Biochemist: The target is the molybdopterin synthase sulfur carrier subunit from Pseudomonadota: MITLLYFARLREALGTGQEQLAQPASVNTLGALRAHLAQRGGAWAKEMAEGRNLRAAVNQTVATADTPVSDGDEVAFFPPVTGG

The starting nanobody, numbered sequentially along its chain, is: EVQLVESGGGVVQPGGSLRLSCAASGFTVSDHTMSWVRQAPGKGPEWVSSILSEGDYLLYADSVKGRFTISRDNSKNTLYLQMNSLRPEDTALYYCARDFFPFDDDGGGLSAYHSSQGTLVTVSS

Modelled complex:
Amino acid sequence: MITLLYFARLREALGTGQEQLAQPASVNTLGALRAHLAQRGGAWAKEMAEGRNLRAAVNQTVATADTPVSDGDEVAFFPPVTGG
Amino acid sequence: EVQLVESGGGVVQPGGSLRLSCAASGFTVSDHTMSWVRQAPGKGPEWVSSILSEGDYLLYADSVKGRFTISRDNSKNTLYLQMNSLRPEDTALYYCARDFFPFDDDGGGLSAYHSSQGTLVTVSS
């Protein structure tokens, strides 16, 4: 299981602050995980879209799309920072 | 008036430890994302660690993960950085910042506040 955390406006937009995800076989990086979540549609598709300025950490360390993700990891997503 | 006052810097040998403090006034530290940022001589600022207001979530730069620990004491309105296993590369002026988020270079409007003073850490043999 991967622990997913969603902060601030992202938590509000998605309607949840935390979930557990059984790691799909094709999801090995943060970028693939983000794409997988976007396939849920609705708010996930909007917020997780590749063009969004979403930021993430894996196990409390700042991560990029290429950062590996493994079973037991904690992945936190932070919303884009906008003025106003 | 918002103020941040750093202390705890000094000269230590490689492998040593220091604990930095950042005393805040004019706001409640638990309501804000608080960060440590350092600036080595002749270099630009480098983000080190943050503690988020939401969930007290901790973030670290890869270069310090496992050696530094960020924390805060809400009863004293103070942010801390415990630095262990110090290396010469950690030599820098360290300052704390309010509302500094390491991802804000992507068009966010975060207004970070920091003092101009900081506390100097020198790691040398």

All structures and binding effects here are model predictions, so experiments might show something different.

What is the predicted binding consequence of changing the binder's Leu58 to Val?

Structural biologist: Essentially unaltered binding. Either side chain only grazes target Gln60. Elsewhere, binder Asp104 gains contacts with target Pro80 and Val81, while binder Tyr57 and Phe103 lose theirs with target Phe78. The starting design remains our baseline.

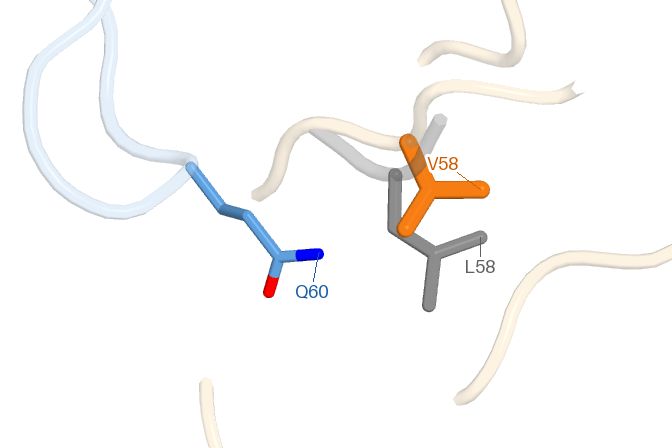
Leu58 to Val beside target Gln60, with the old side chain gray, the new one orange and target residues blue. These views use one predicted model apiece and draw its polar contacts as dashes; some don't hold up in repeat predictions, and the text doesn't count them.

Biochemist: With Asp106 to Glu and Gly108 to Gln, would the binder be expected to hold the target more firmly?

Structural biologist: No, about as firmly as before. Neither position makes lasting contact with the target before or after, which probably explains the indifference. The baseline stays.

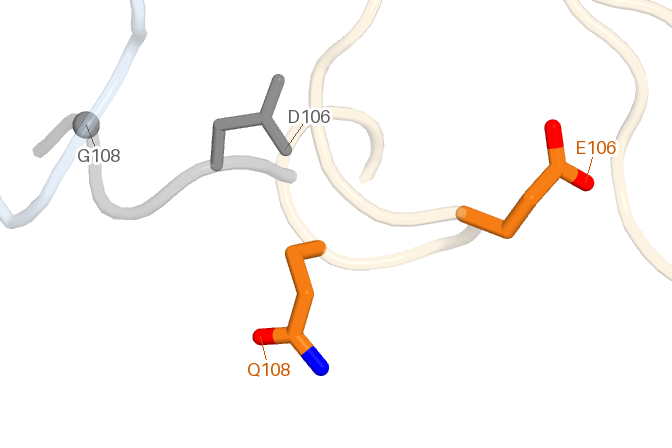
Asp106 to Glu and Gly108 to Gln, with the old binder overlaid on the new pose and no target residue nearby.

Biochemist: How does Leu59 to His affect the computed favourability of binding?

Structural biologist: It goes down sharply, so leucine stays. Leu59 rests against target Gln60 and Phe78, and a more polar ring may suit that phenyl surface poorly. The mutant cannot be placed reliably on the target, so its contacts are unknown.

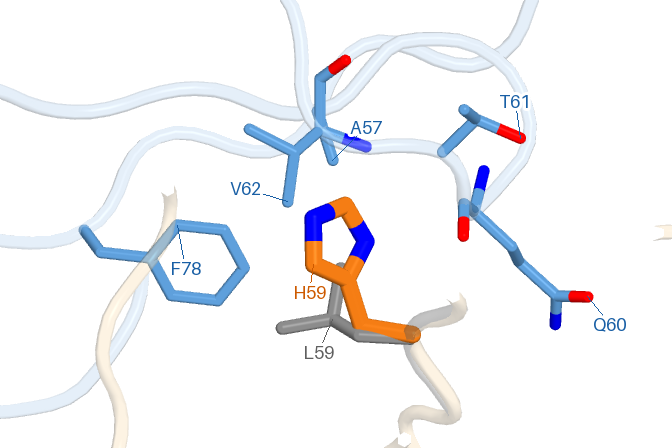
Leu59 to His, overlaid on the earlier pose, with target Ala57, Gln60, Thr61, Val62 and Phe78.

Biochemist: Summarise what Gly109 to Ser does to modelled binding.

Structural biologist: It leaves it much the same. Neither residue settles against the target, so the added hydroxyl has no evident partner there. It is not carried forward.

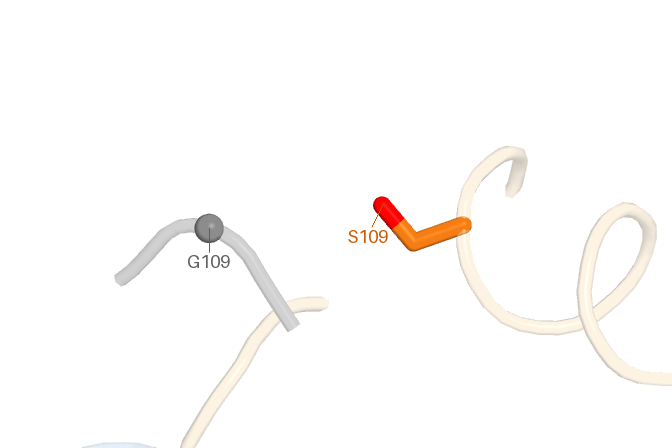
Gly109 to Ser, with the old binder overlaid on the new pose and no target residue in range.

Biochemist: Would Phe103 to Trp with Asp106 to Tyr give a firmer predicted hold?

Structural biologist: No, about the same, and neither is kept. Trp103 retains the phenylalanine's contacts with target Arg55, Val62 and Phe78 and adds Ala56. Tyr106 reaches target Gly83, where the aspartate had no partner. Touching more of the target brings no clear benefit here.

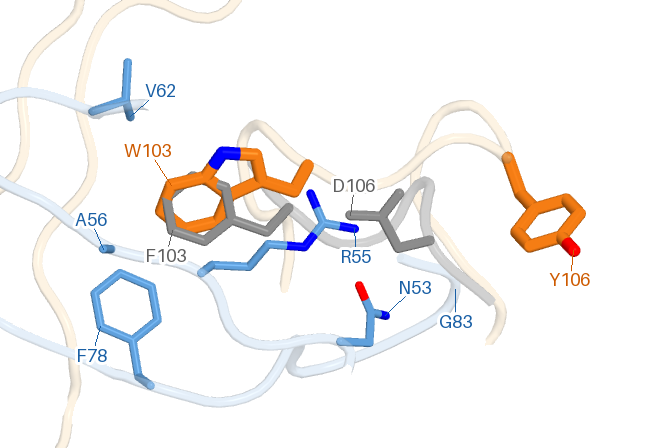
Phe103 to Trp and Asp106 to Tyr, with target Arg55, Ala56, Val62, Phe78 and Gly83.

Biochemist: What happens to the computed favourability of binding with Tyr57 to Lys?

Structural biologist: It falls steeply. Tyr57 lies against target Leu5, Phe7, Gln60, Ala76 and Phe78, and hydrogen-bonds to Glu74. The mutant has no trustworthy bound arrangement. Lysine could in principle pair with that glutamate, but a flexible, charged chain probably cannot replace a ring on this largely hydrophobic patch. Tyrosine stays.

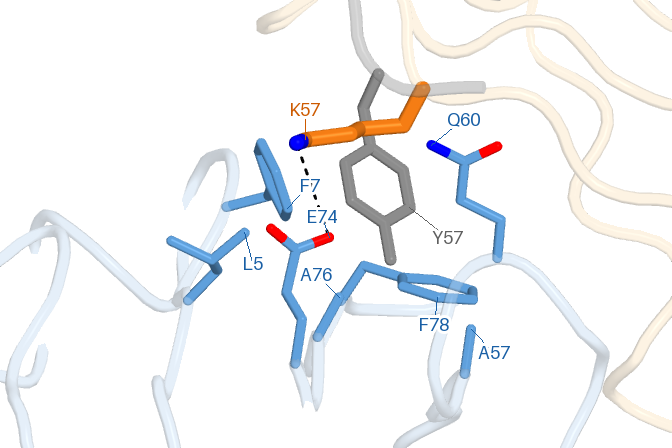
Tyr57 to Lys among target Leu5, Phe7, Gln60, Glu74, Ala76 and Phe78.

Biochemist: What is the predicted consequence of Leu58 to Pro?

Structural biologist: Enhanced binding, making this the new baseline. Proline sits against target Gln60, which leucine only brushed. Binder Thr33, Tyr57 and Phe101 gain contacts with target Val81, Glu74 and Val62, respectively. In exchange, Tyr57 and Phe103 leave target Phe78, and Phe103 stops packing against target Arg55. Since valine made little difference, proline's restriction of the backbone may be what helps.

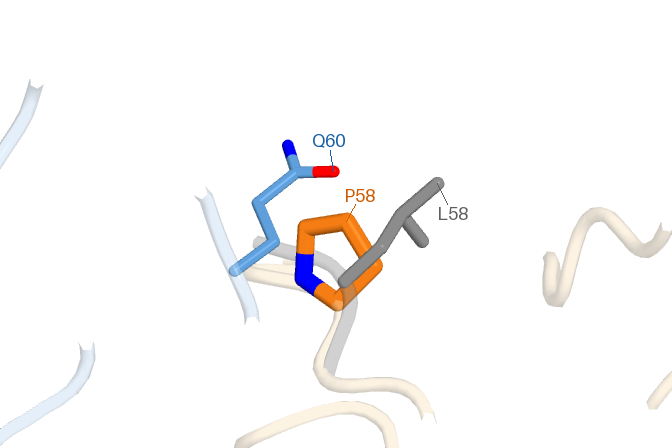
Leu58 to Pro beside target Gln60.

Biochemist: Would Thr33 to Val with Asp104 to Ile tighten the modelled grip?

Structural biologist: No, it loosens, and both are dropped. In this baseline, Asp104 forms a salt bridge with target Arg55, touches Pro80 and Thr82, and hydrogen-bonds to Val81 and Thr82. Isoleucine keeps none of that. Val33 has less contact with target Val81 than threonine had, and binder Asp105 loses its own salt bridge to target Arg55. The lost polar contacts are a plausible cause, though neither substitution is isolated.

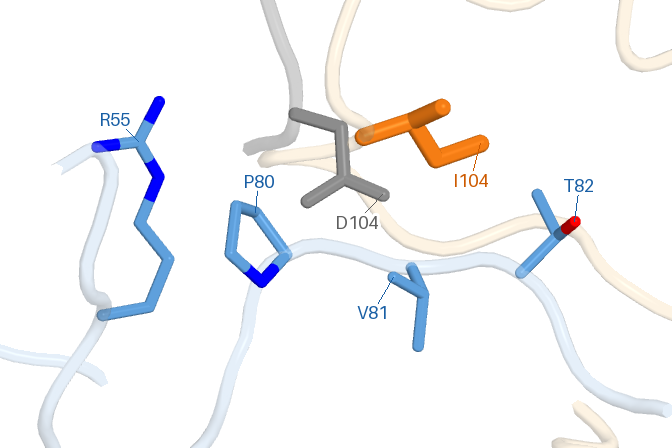
Asp104 to Ile with target Arg55, Pro80, Val81 and Thr82.

Biochemist: How do Gly55 to Arg and Phe101 to Gly affect the predicted favourability of binding?

Structural biologist: It goes up, and both enter the baseline. Where glycine made no stable contact, the binder's Arg55 leans on target Phe7 and hydrogen-bonds to the backbones of Tyr6 and Gly17, despite approaching the similarly charged Arg11. Gly101 gives up the ring's contacts with target Val62, Phe78 and Val81. The binder also shifts, its Tyr60 gaining a backbone hydrogen bond with target Val62 and its Asp104 losing the salt bridge. This mutant alone cannot apportion the credit.

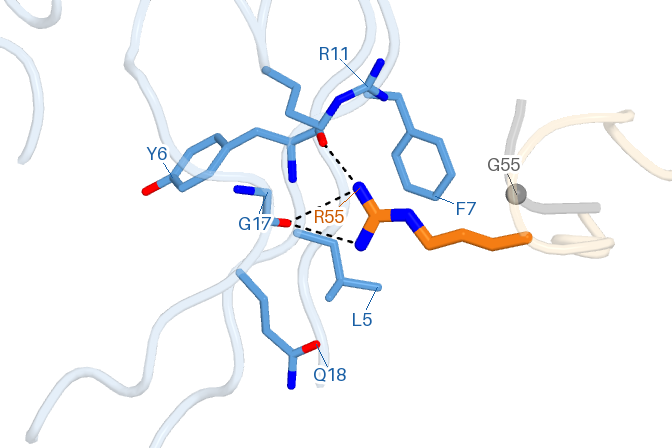
Gly55 to Arg with target Tyr6, Phe7, Arg11, Gly17 and Gln18.

Biochemist: Summarise the computed effect of combining Leu52 to Met, Phe103 to Ser, Asp105 to Gly and Gly108 to Ile.

Structural biologist: Enhanced binding, and all four are carried forward. Met52 touches target Phe7 and Phe78, as leucine did. Ser103 merely skims target Arg55, giving up the ring's packing there and on Val62 and Phe78. Gly105 loses a glancing contact with target Asn53, and position 108 still has no partner. Binder Arg55 trades its hydrogen bond to target Tyr6 for one to Gln18 and is no longer close to Arg11. Reduced repulsion may help, but no single substitution can be credited.

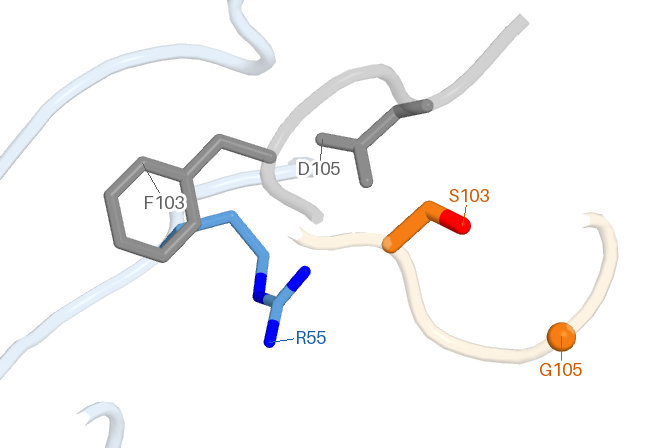
Phe103 to Ser and Asp105 to Gly near target Arg55, with the old binder overlaid on the new pose.

Biochemist: If the binder's Arg55 goes back to Gly, is it expected to hold on more firmly?

Structural biologist: No, far less firmly, so arginine stays. Glycine loses both the packing against target Phe7 and the hydrogen bond to Gln18. Because only one residue changes, this shows that the arginine itself matters to the prediction in the current baseline.

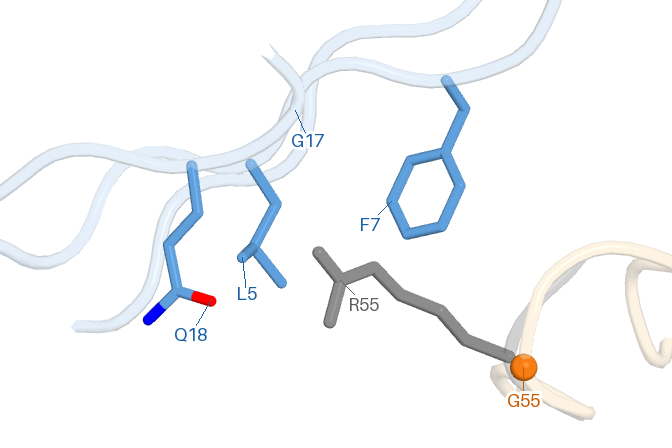
Binder Arg55 to Gly with target Leu5, Phe7, Gly17 and Gln18.

Biochemist: How does the modelled favourability of binding respond to Asp104 to Pro with Ala112 to Lys?

Structural biologist: It goes down, and neither is kept. By now Asp104 has no persistent target contact, nor do Ala112 and the two replacements. Binder Thr33 loses target Val81 and binder Pro102 loses target Val62, although the binder's Tyr57 and Leu59 gain some packing. The effect may be indirect, perhaps through loop shape, but the contacts do not settle it.

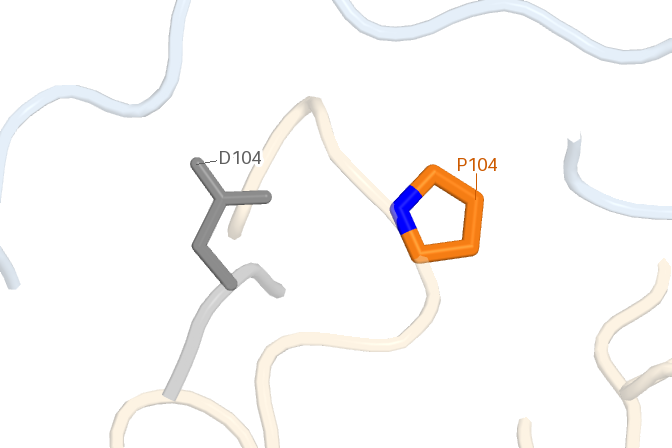
Asp104 to Pro, with the old binder overlaid on the new pose and no target residue close by.

Biochemist: What is predicted for Glu54 to Lys, Phe100 to Asn, Pro102 to Asp and Asp104 to Tyr together?

Structural biologist: Greatly reduced binding, so the baseline stands. Glu54 rests on target Phe7, hydrogen-bonds to the Ala8 backbone and forms a salt bridge with Arg11. Lysine loses all of this and carries the same charge as that arginine. Pro102's packing against target Val62 and Phe78 also disappears, as does Phe100's light touch on Val81. The binder shifts, and none of the new residues engages steadily. Charge reversal and lost hydrophobic contact could both contribute.

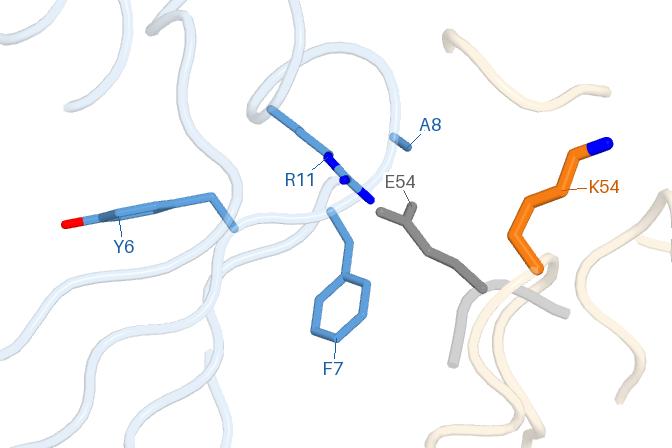
Glu54 to Lys with target Tyr6, Phe7, Ala8 and Arg11.

Biochemist: Would Thr33 to Ser with Tyr57 to Trp make the computed hold firmer?

Structural biologist: No, much weaker, and both are discarded. Ser33 loses threonine's contact with target Val81. Trp57 keeps the tyrosine's partners, including the hydrogen bond to target Glu74, and adds Ala57. Binder Leu59 gains packing, but binder Tyr60 loses its backbone hydrogen bond with target Val62. The larger ring may disturb that backbone pairing, though its effect cannot be separated from the serine's.

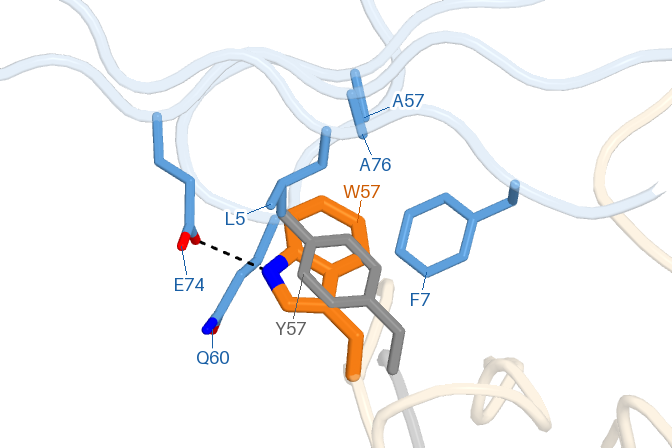
Tyr57 to Trp among target Leu5, Phe7, Ala57, Gln60, Glu74 and Ala76.

Biochemist: How is the predicted favourability of binding affected by Met52 to Phe with Pro102 to Phe?

Structural biologist: It drops a long way, leaving the baseline unchanged. Phe52 meets target Phe7 and Phe78 just as methionine does, while Phe102 keeps proline's contacts with target Val62 and Phe78 and adds Arg55. Binder Leu59 and Asp99 even gain target Gln60 and Gly83, respectively, so the contacts alone do not explain the loss.

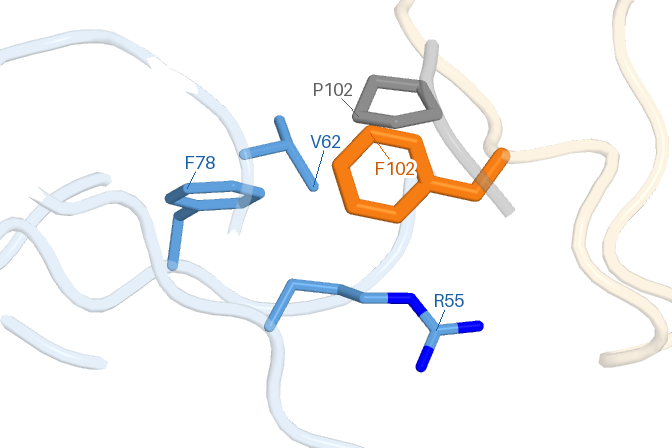
Pro102 to Phe in the double mutant, with target Arg55, Val62 and Phe78.

Biochemist: And what is the modelled consequence of Pro102 to Phe alone?

Structural biologist: Reduced binding, so proline stays. The ring again touches target Arg55, Val62 and Phe78, while the binder's Arg55 loses its hydrogen bond to target Gln18. Proline's compactness or rigidity may suit this spot better. The double mutant's larger loss suggests that Phe52 carries an additional cost there.

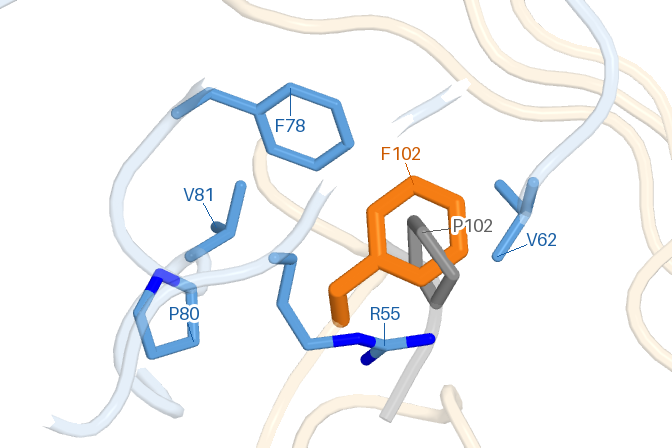
Pro102 to Phe alone, with target Arg55, Val62, Phe78, Pro80 and Val81.

Biochemist: Would Leu59 to Asn be expected to hold the target more firmly?

Structural biologist: No, far less firmly, and leucine is retained. Asparagine touches target Val62 instead of Phe78. Binder Tyr57 loses its packing against target Glu74, and binder Arg55 exchanges target Gln18 for Tyr6, coming near Arg11 again. Together with the histidine result, this suggests that position 59 needs a nonpolar side chain against target Phe78.

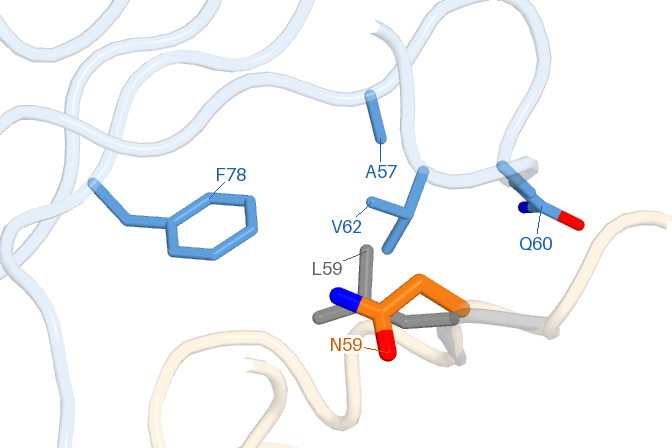
Leu59 to Asn with target Ala57, Gln60, Val62 and Phe78.

Biochemist: What happens to the computed favourability of binding with the binder's Arg55 to Leu, Pro102 to Met, Ser103 to Tyr and Ser111 to Glu?

Structural biologist: It goes down, and none is kept. Leu55 still lies on target Phe7 but cannot make the hydrogen bond to Gln18. Met102 keeps target Phe78 but loses Val62. Tyr103, like serine, only grazes target Arg55, and position 111 has no stable contact either way. The losses at 55 and 102 are plausible causes, though neither is isolated.

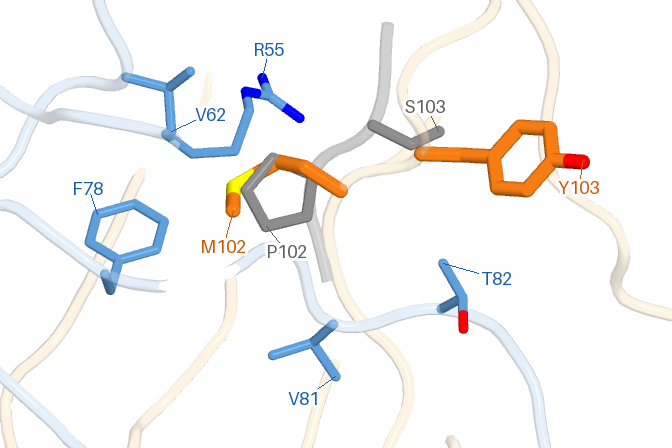
Pro102 to Met and Ser103 to Tyr, with target Arg55, Val62, Phe78, Val81 and Thr82.

Biochemist: Which design comes out best overall?

Structural biologist: The one carrying Leu52 to Met, Gly55 to Arg, Leu58 to Pro, Phe101 to Gly, Phe103 to Ser, Asp105 to Gly and Gly108 to Ile. It is predicted to bind far better than the start, with moderate confidence in the modelled interface. Its sequence is: EVQLVESGGGVVQPGGSLRLSCAASGFTVSDHTMSWVRQAPGKGPEWVSSIMSERDYPLYADSVKGRFTISRDNSKNTLYLQMNSLRPEDTALYYCARDFGPSDGDGIGLSAYHSSQGTLVTVSS

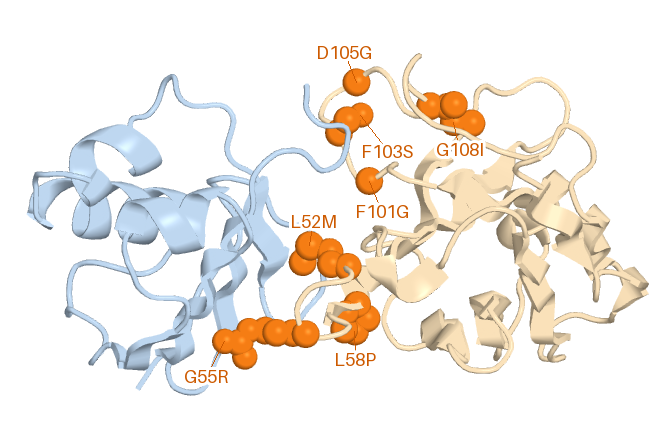
The whole final complex, with the target pale blue, the binder pale orange and side chains that differ from the start as orange spheres.

Biochemist: So what does this target want from a binder?

Structural biologist: The predictions favour covering the target's hydrophobic surface around Phe7 and Phe78 with Tyr57, a nonpolar Leu59, methionine rather than phenylalanine at 52, and a compact Pro102. Around these, binder Glu54 pairs with target Arg11, and binder Arg55 combines packing with a hydrogen bond to target Gln18. Pro58 may steady the strand whose Tyr60 pairs backbone to backbone with target Gln60 and Val62. Binder Thr33, Trp47, Asp62 and Lys65 add contacts, though none is tested alone.

The predictions disfavour polar replacements at 59, lysine at 57, glycine at 55 and phenylalanine at 102. Lysine at 54 and tryptophan at 57 are suspect too, but appear only alongside other substitutions. Positions 103, 106, 108 and 109 seem more tolerant. Overall, the models favour side chains matched in size and polarity over ones that simply touch more of the target.